# Substitutions in an antibody Fv against a LytTR-type domain

The starting design was an antibody Fv set against an HTH LytTR-type domain-containing protein from the Terrabacteria group. All structures were computed, and every binding outcome was judged from those predicted interfaces rather than measured.

Target: MVEAYDPQEAQQAALPFKIPVRLEGKVALINPADILFADAEEGRAFLQTYEGRLPTQFTLAELEERLARSGFFRAHRSYLVNLQHVKEVIPYTRNSFSLRLDDAENTEIPLSKSAAGELRALLGY

Starting design: VH: EVQLVQSGAEVKKPGASVKVSCKASGYTFTDNDMHWVRQAPGQGLEWIGGIDPGDGEAFYRRKFQGRVTMTADTSTSTVYMELSSLRSEDTAVYYCAREDADDHSFDYWGQGTLVTVSS VL: DVQVTQSPSSLSASVGDRVTITCRSSESPSPRSRIQPVSWYLHKPGKAPQLLIYEVSRRASGVPDRFSGSGSGTDFTLTISSLQPEDFATYYCQQFLGDDYTFGQGTKVEIK

Structure prediction before any mutation:
Amino acid sequence: MVEAYDPQEAQQAALPFKIPVRLEGKVALINPADILFADAEEGRAFLQTYEGRLPTQFTLAELEERLARSGFFRAHRSYLVNLQHVKEVIPYTRNSFSLRLDDAENTEIPLSKSAAGELRALLGY
Amino acid sequence: EVQLVQSGAEVKKPGASVKVSCKASGYTFTDNDMHWVRQAPGQGLEWIGGIDPGDGEAFYRRKFQGRVTMTADTSTSTVYMELSSLRSEDTAVYYCAREDADDHSFDYWGQGTLVTVSS
Amino acid sequence: DVQVTQSPSSLSASVGDRVTITCRSSESPSPRSRIQPVSWYLHKPGKAPQLLIYEVSRRASGVPDRFSGSGSGTDFTLTISSLQPEDFATYYCQQFLGDDYTFGQGTKVEIK
């Protein structure tokens, strides 16, 4: 039985999910599952992985677009979080929340007021 | 364009109450908390409290608890602050200010409402 | 009670001067906080306050790059690299700590 080949479908399925970052004269390909979150500092985006914090050539908006199919959520103007690593949504103040990650440090990421409503709708809570 | 337009100046006697309004436009009213900040003559800025217009929950600095009430009317996109048992030291310009959705800064301010408390 | 203290209370300066204003709080946010909610405002008599800096060092939209913010922990600084005629005003820092929005007492920048 011959499978029908669609070049456009195969090209979309073959699009890389990994994030290329430049490190010491090489390009490291970072698996989205290894990324806890991305953050912006002074117009640059960084990837926080289990092995460390990596500078990238991307803006946070560009990372958001590249990671749109990998379960990432824009929690704050400066934070793009991998929802697969979010353990809890917890109160931060009376009117704000944070996201607690499942890493060893139990990292907390701020959740903006606008993003809190979007996350609640997305997750059904 | 975000705008916050406040009600006009008020003159009150000690022991009275005052209610100041702040009408918001140019954004989705329930997306942002609204705050009230005052400045008495010769003094700095003083935060009074705020309100989440989405659920109507207000929160006040302890100094003002018992004397201040903040409400929101989503049908008119208007926040109100009522201050009771007025004293001469409540004479001030009262500002409404919108809190940014991503941080705790006050990014837009009303024009201010002068409240004068005198015999 | 969180206290926020600005220094100096006032200063006299000339156009073109570098001006530095400090803001110190009695408490620091928890070690787990990645965002420090410190803002700076400019206030002229008869006008509404204007946001200059938020989250310690980020310039609000339309704010000239001569304004910069820095600091961490309990100590924060607003710097005006080259004072302009429109910059003579009172400046306030503001911190969100303990569910309270606390302003410093203000710093008046006057023309020499």

Numbering is sequential along each chain, not an antibody scheme.

Heavy-chain aspartates met two basic target residues: D100, D102 and D103 in CDR-H3 formed salt bridges with target R77, while D33 and D52 paired with target K113. Heavy-chain F59 and light-chain D99 engaged target R94, and light-chain I35 lay against target H76, Y79 and P110.

## Light-chain R34Y

The R34Y variant was expected to bind about as tightly as the starting design. In CDR-L1, arginine had rested on target Y79. Tyrosine kept that contact, reached target F37, T107 and I109, and made a backbone hydrogen bond with target E108. The added contacts brought no clear predicted benefit, so arginine stayed.

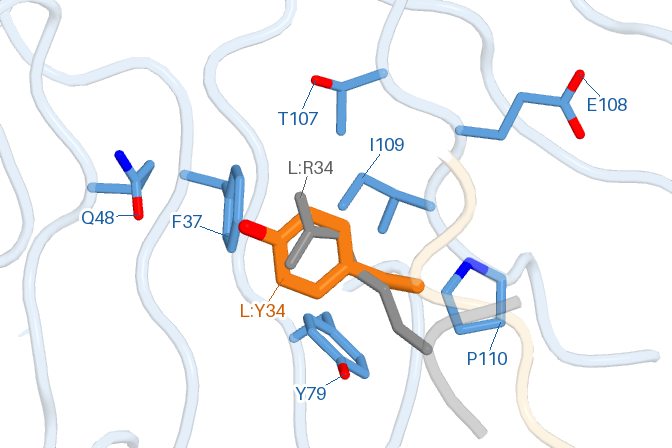
Light-chain R34Y near target F37, Y79, T107, E108 and I109, with the old side chain gray, the new one orange and target residues blue. Dashes in these pictures mark polar contacts in a single prediction; a bond that most other predictions lack is treated as absent in the text.

## Heavy-chain A101D

After A101D, the binder showed a predicted gain in affinity. Alanine in CDR-H3 had offered only a backbone hydrogen bond to target K113. Aspartate kept it and added hydrogen bonds to target S112 and S114 and to the backbone of K113 and S114. The target begins a helix here, and its exposed amides probably suited an acceptor. This variant became the working design.

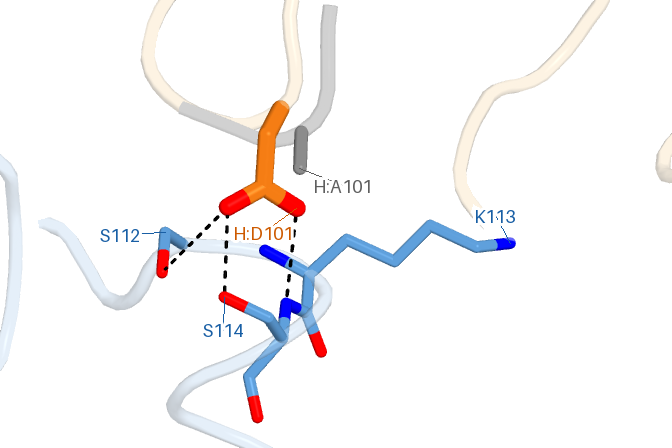
Heavy-chain A101D beside target S112, K113 and S114.

## Light-chain F96H

On a quick pass, F96H seemed neutral for predicted binding. Phenylalanine in CDR-L3 had touched target Y92 and T93, whereas histidine touched only T93. Light-chain R32 gained contacts with target N106 and E108, perhaps offsetting losses at target R77 and R94. The working design was unchanged.

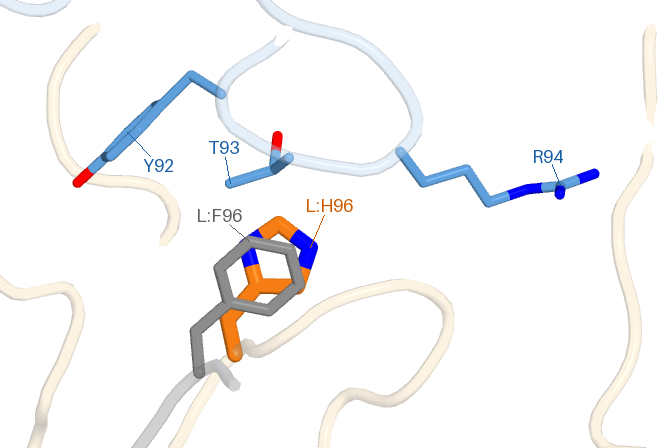
Light-chain F96H beside target Y92, T93 and R94.

## Light-chain S30D

With S30D in the binder, the complex was predicted to be more stable. Neither residue at this CDR-L1 position held a consistent target contact. Nearby, light-chain S33 gained a hydrogen bond to target Y92 and light-chain I35 met target H76, while some contacts elsewhere lapsed. The effect may have been indirect, through loop shape. S30D was carried forward.

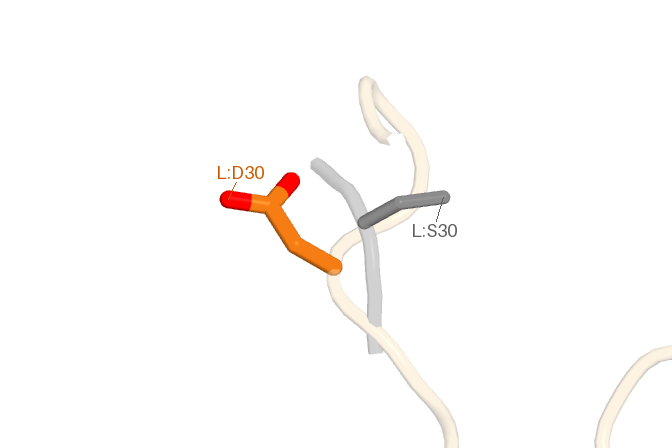
Light-chain S30D, with no target residue near enough to draw.

## Heavy-chain D100G

The D100G variant was expected to bind far more weakly than the working design. Aspartate had formed a salt bridge with target R77, and with glycine the binder could not be placed reliably. Losing the charge, and possibly loosening CDR-H3, could account for this. Aspartate stayed.

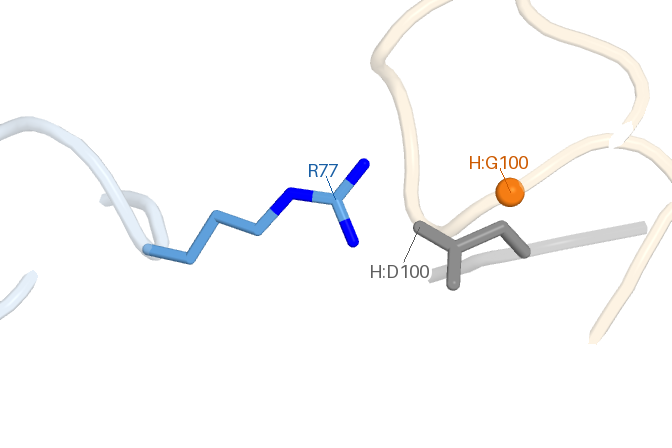
Heavy-chain D100G with target R77.

## Light-chain R34T

After R34T, predicted affinity fell. Threonine kept a hydrogen bond to the backbone of target E108 but lost arginine's contact with target Y79. Since tyrosine had been tolerated, reach probably mattered more than charge. The variant was set aside.

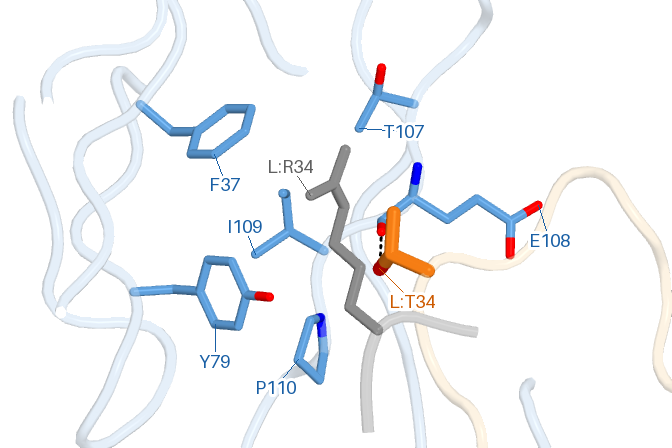
Light-chain R34T near target Y79, E108 and I109.

## Heavy-chain D101S

At first look, D101S seemed to leave modelled binding unchanged. Serine lost the hydrogen bond to target S112 but preserved those to target K113 and S114. A small polar group thus appeared sufficient, even without a charge. The working design kept aspartate.

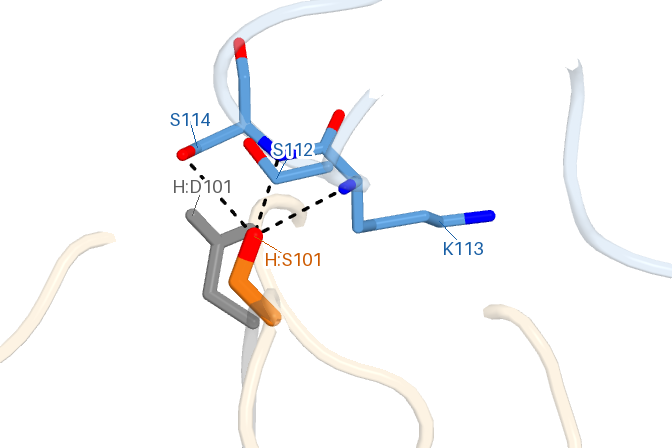
Heavy-chain D101S beside target S112, K113 and S114.

## Heavy-chain F59E

With F59E, the modelled complex was about as stable as before. In CDR-H2, packing against target R94 gave way to a salt bridge with it. Either way of meeting arginine seemed to serve, and phenylalanine was retained.

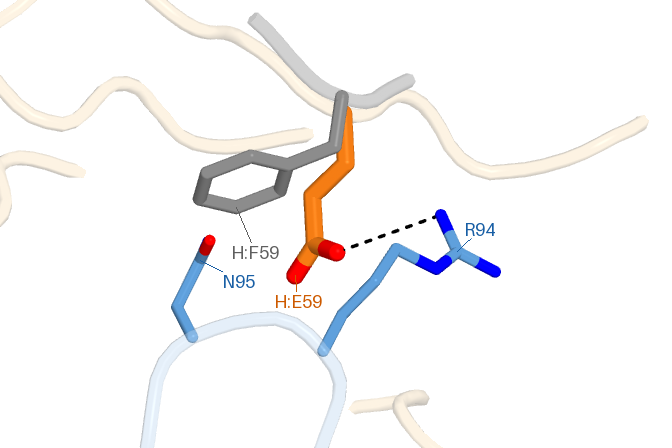
Heavy-chain F59E beside target R94 and N95.

## Heavy-chain D101K

Weaker binding was expected of D101K than of the working design. Of aspartate's contacts, only the backbone-to-backbone hydrogen bond with target K113 survived. Lysine's long, positive side chain cannot accept hydrogen bonds as aspartate and serine can, which probably made it a poor match for the helix start. It was not kept.

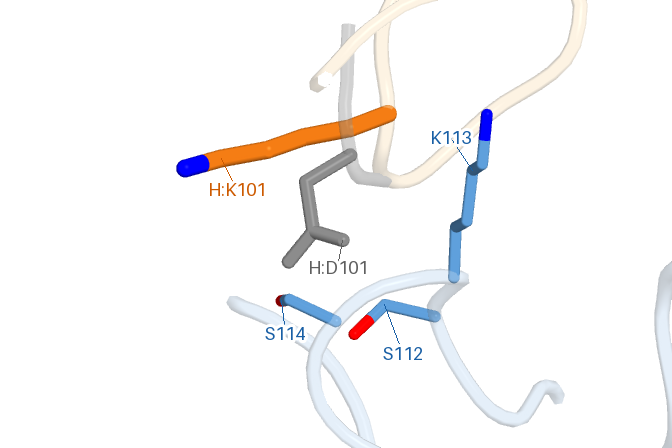
Heavy-chain D101K beside target S112, K113 and S114.

## Light-chain D99E

After D99E, computed affinity was on a par with the working design. Glutamate in CDR-L3 preserved the packing and hydrogen bond at target R94, adding a salt bridge there and contact with target T93. Heavy-chain D33 meanwhile lost contacts with target N95 and K113, possibly cancelling the gain. Aspartate stayed.

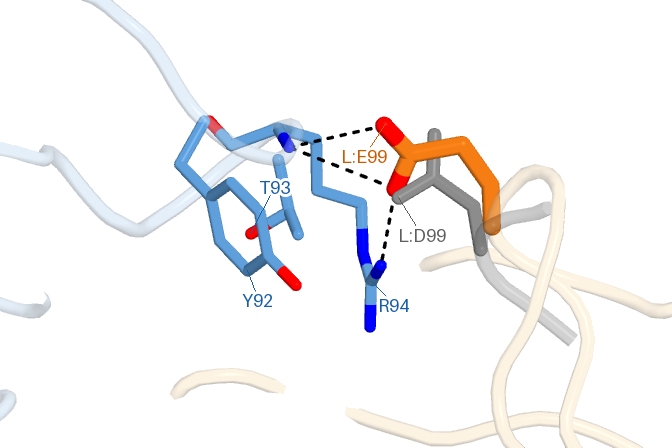
Light-chain D99E near target Y92, T93 and R94.

## Light-chain D99R

On a quick pass, D99R seemed to hurt predicted binding. Arginine gave up aspartate's contacts and put a positive charge close to target R94. Repulsion was a plausible cause, consistent with the tolerance for glutamate. The variant was dropped.

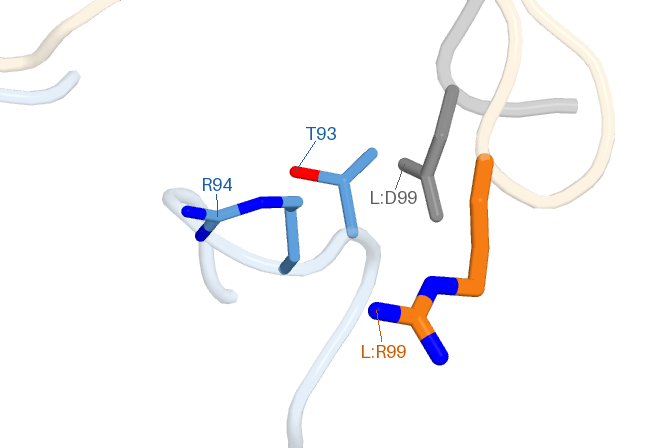
Light-chain D99R near target T93 and R94.

## Heavy-chain D100N

Once the binder acquired D100N, the complex was predicted to be less stable. Asparagine, similar in size but neutral, replaced the salt bridge to target R77 with a hydrogen bond. Together with the glycine result, this suggested that the charge itself mattered. Aspartate was retained.

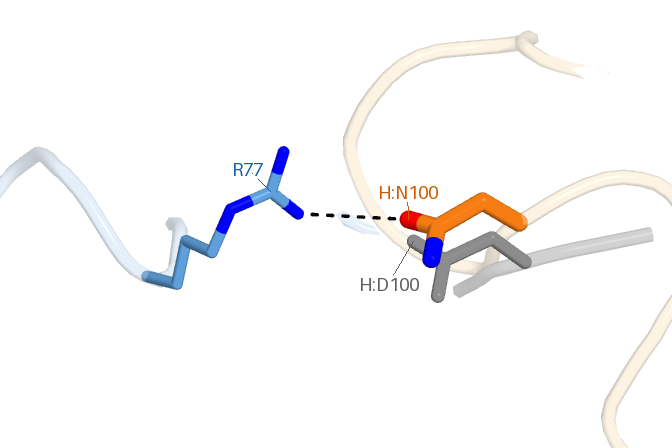
Heavy-chain D100N with target R77.

## Light-chain R58L

The R58L variant was expected to bind about as tightly as the working design. Arginine in CDR-L2 had hydrogen-bonded to target S78, while leucine made no lasting contact, so that bond appeared dispensable. The substitution was not adopted.

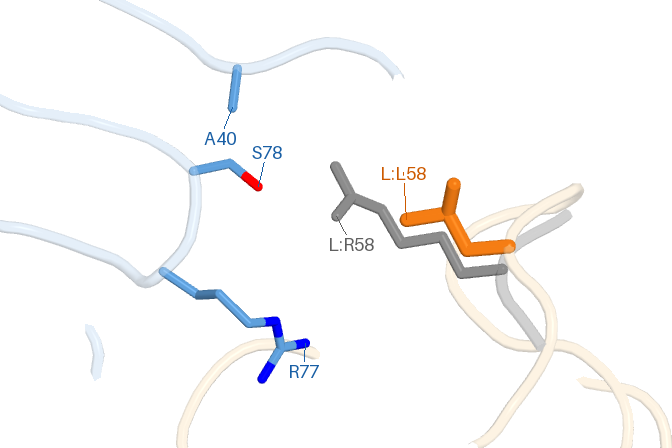
Light-chain R58L near target A40, R77 and S78.

## Light-chain F96H with S30D present

After F96H in this background, the binder showed a large predicted gain in affinity. Phenylalanine had rested on target T93; histidine instead packed against target Y92 and hydrogen-bonded to it, as its ring nitrogens allow. Heavy-chain H104 also met target Y92, and the backbone of heavy-chain Y60 bonded to target R94.

Only light-chain S30D distinguished this variant from the earlier, neutral F96H variant, so the benefit appeared to depend on it, perhaps through the arrangement of CDR-L1. F96H joined the working design.

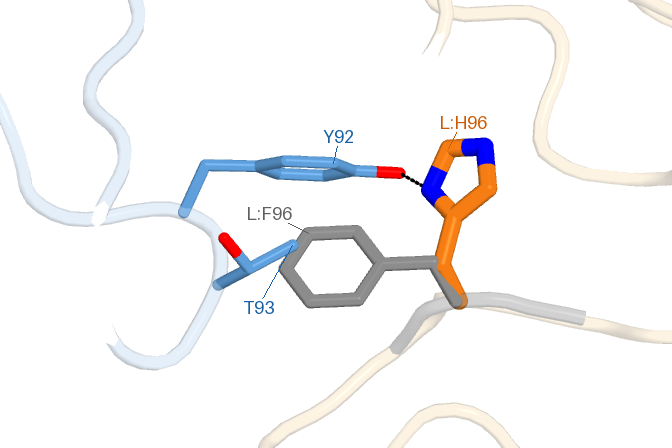
Light-chain F96H near target Y92 and T93, with the previous binder overlaid on the new pose.

## Light-chain Y54D

At first look, Y54D seemed neutral for computed binding. This framework tyrosine had only grazed target R77. Aspartate formed a salt bridge with it, as did light-chain E55. With CDR-H3 already supplying acidic partners, more may have added little. Tyrosine stayed.

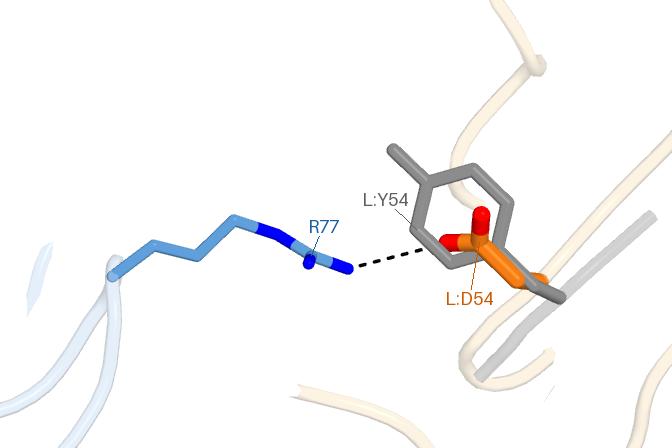
Light-chain Y54D with target R77.

## Light-chain R34S

With R34S, the modelled complex was less stable. Serine hydrogen-bonded to target E108 but lost arginine's packing against target Y79 and I109. The binder shifted, and heavy-chain contacts with target R94 and N95 were lost. Like threonine, serine was probably too short, and it was not kept.

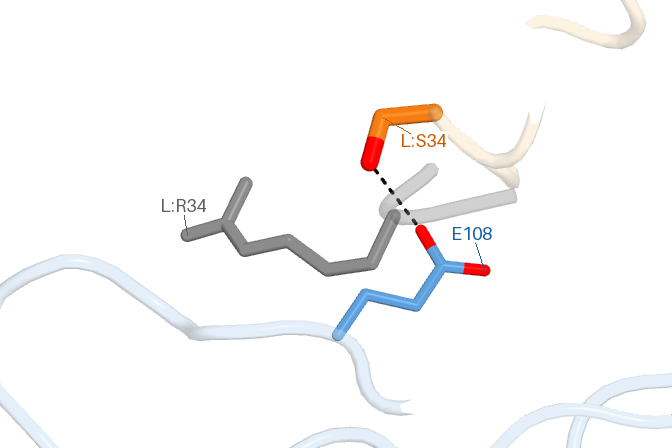
Light-chain R34S near target E108, with the previous binder overlaid on the new pose.

## The final design

The best design combined heavy-chain A101D with light-chain S30D and F96H. It was predicted to bind far better than the start, and its interface was modelled with confidence.

Final design: VH: EVQLVQSGAEVKKPGASVKVSCKASGYTFTDNDMHWVRQAPGQGLEWIGGIDPGDGEAFYRRKFQGRVTMTADTSTSTVYMELSSLRSEDTAVYYCAREDDDDHSFDYWGQGTLVTVSS VL: DVQVTQSPSSLSASVGDRVTITCRSSESPDPRSRIQPVSWYLHKPGKAPQLLIYEVSRRASGVPDRFSGSGSGTDFTLTISSLQPEDFATYYCQQHLGDDYTFGQGTKVEIK

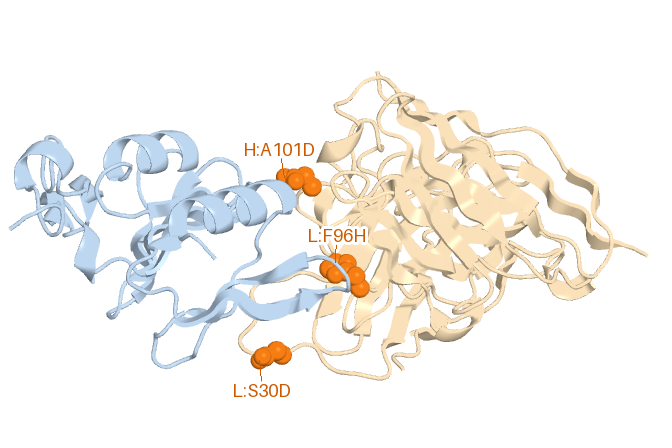
The final complex, with the target pale blue, the binder pale orange and side chains that differ from the start as orange spheres.

## What this target wants from a binder

The predictions favored acidic side chains facing the target's basic residues, most clearly heavy-chain D100 at target R77. Heavy-chain D102 and D103 shared that site, and heavy-chain D33 and D52 paired with target K113, though none of these was varied. Near target R94, light-chain position 99 accepted either acid, and heavy-chain position 59 took phenylalanine or glutamate.

They also favored a small hydrogen-bond acceptor at heavy-chain position 101 beside target S114, a large side chain at light-chain position 34 reaching target Y79, and light-chain H96 against target Y92 when accompanied by light-chain D30.

They argued against removing the charge at heavy-chain position 100, shortening light-chain position 34 to serine or threonine, and placing a positive side chain at heavy-chain position 101 or light-chain position 99.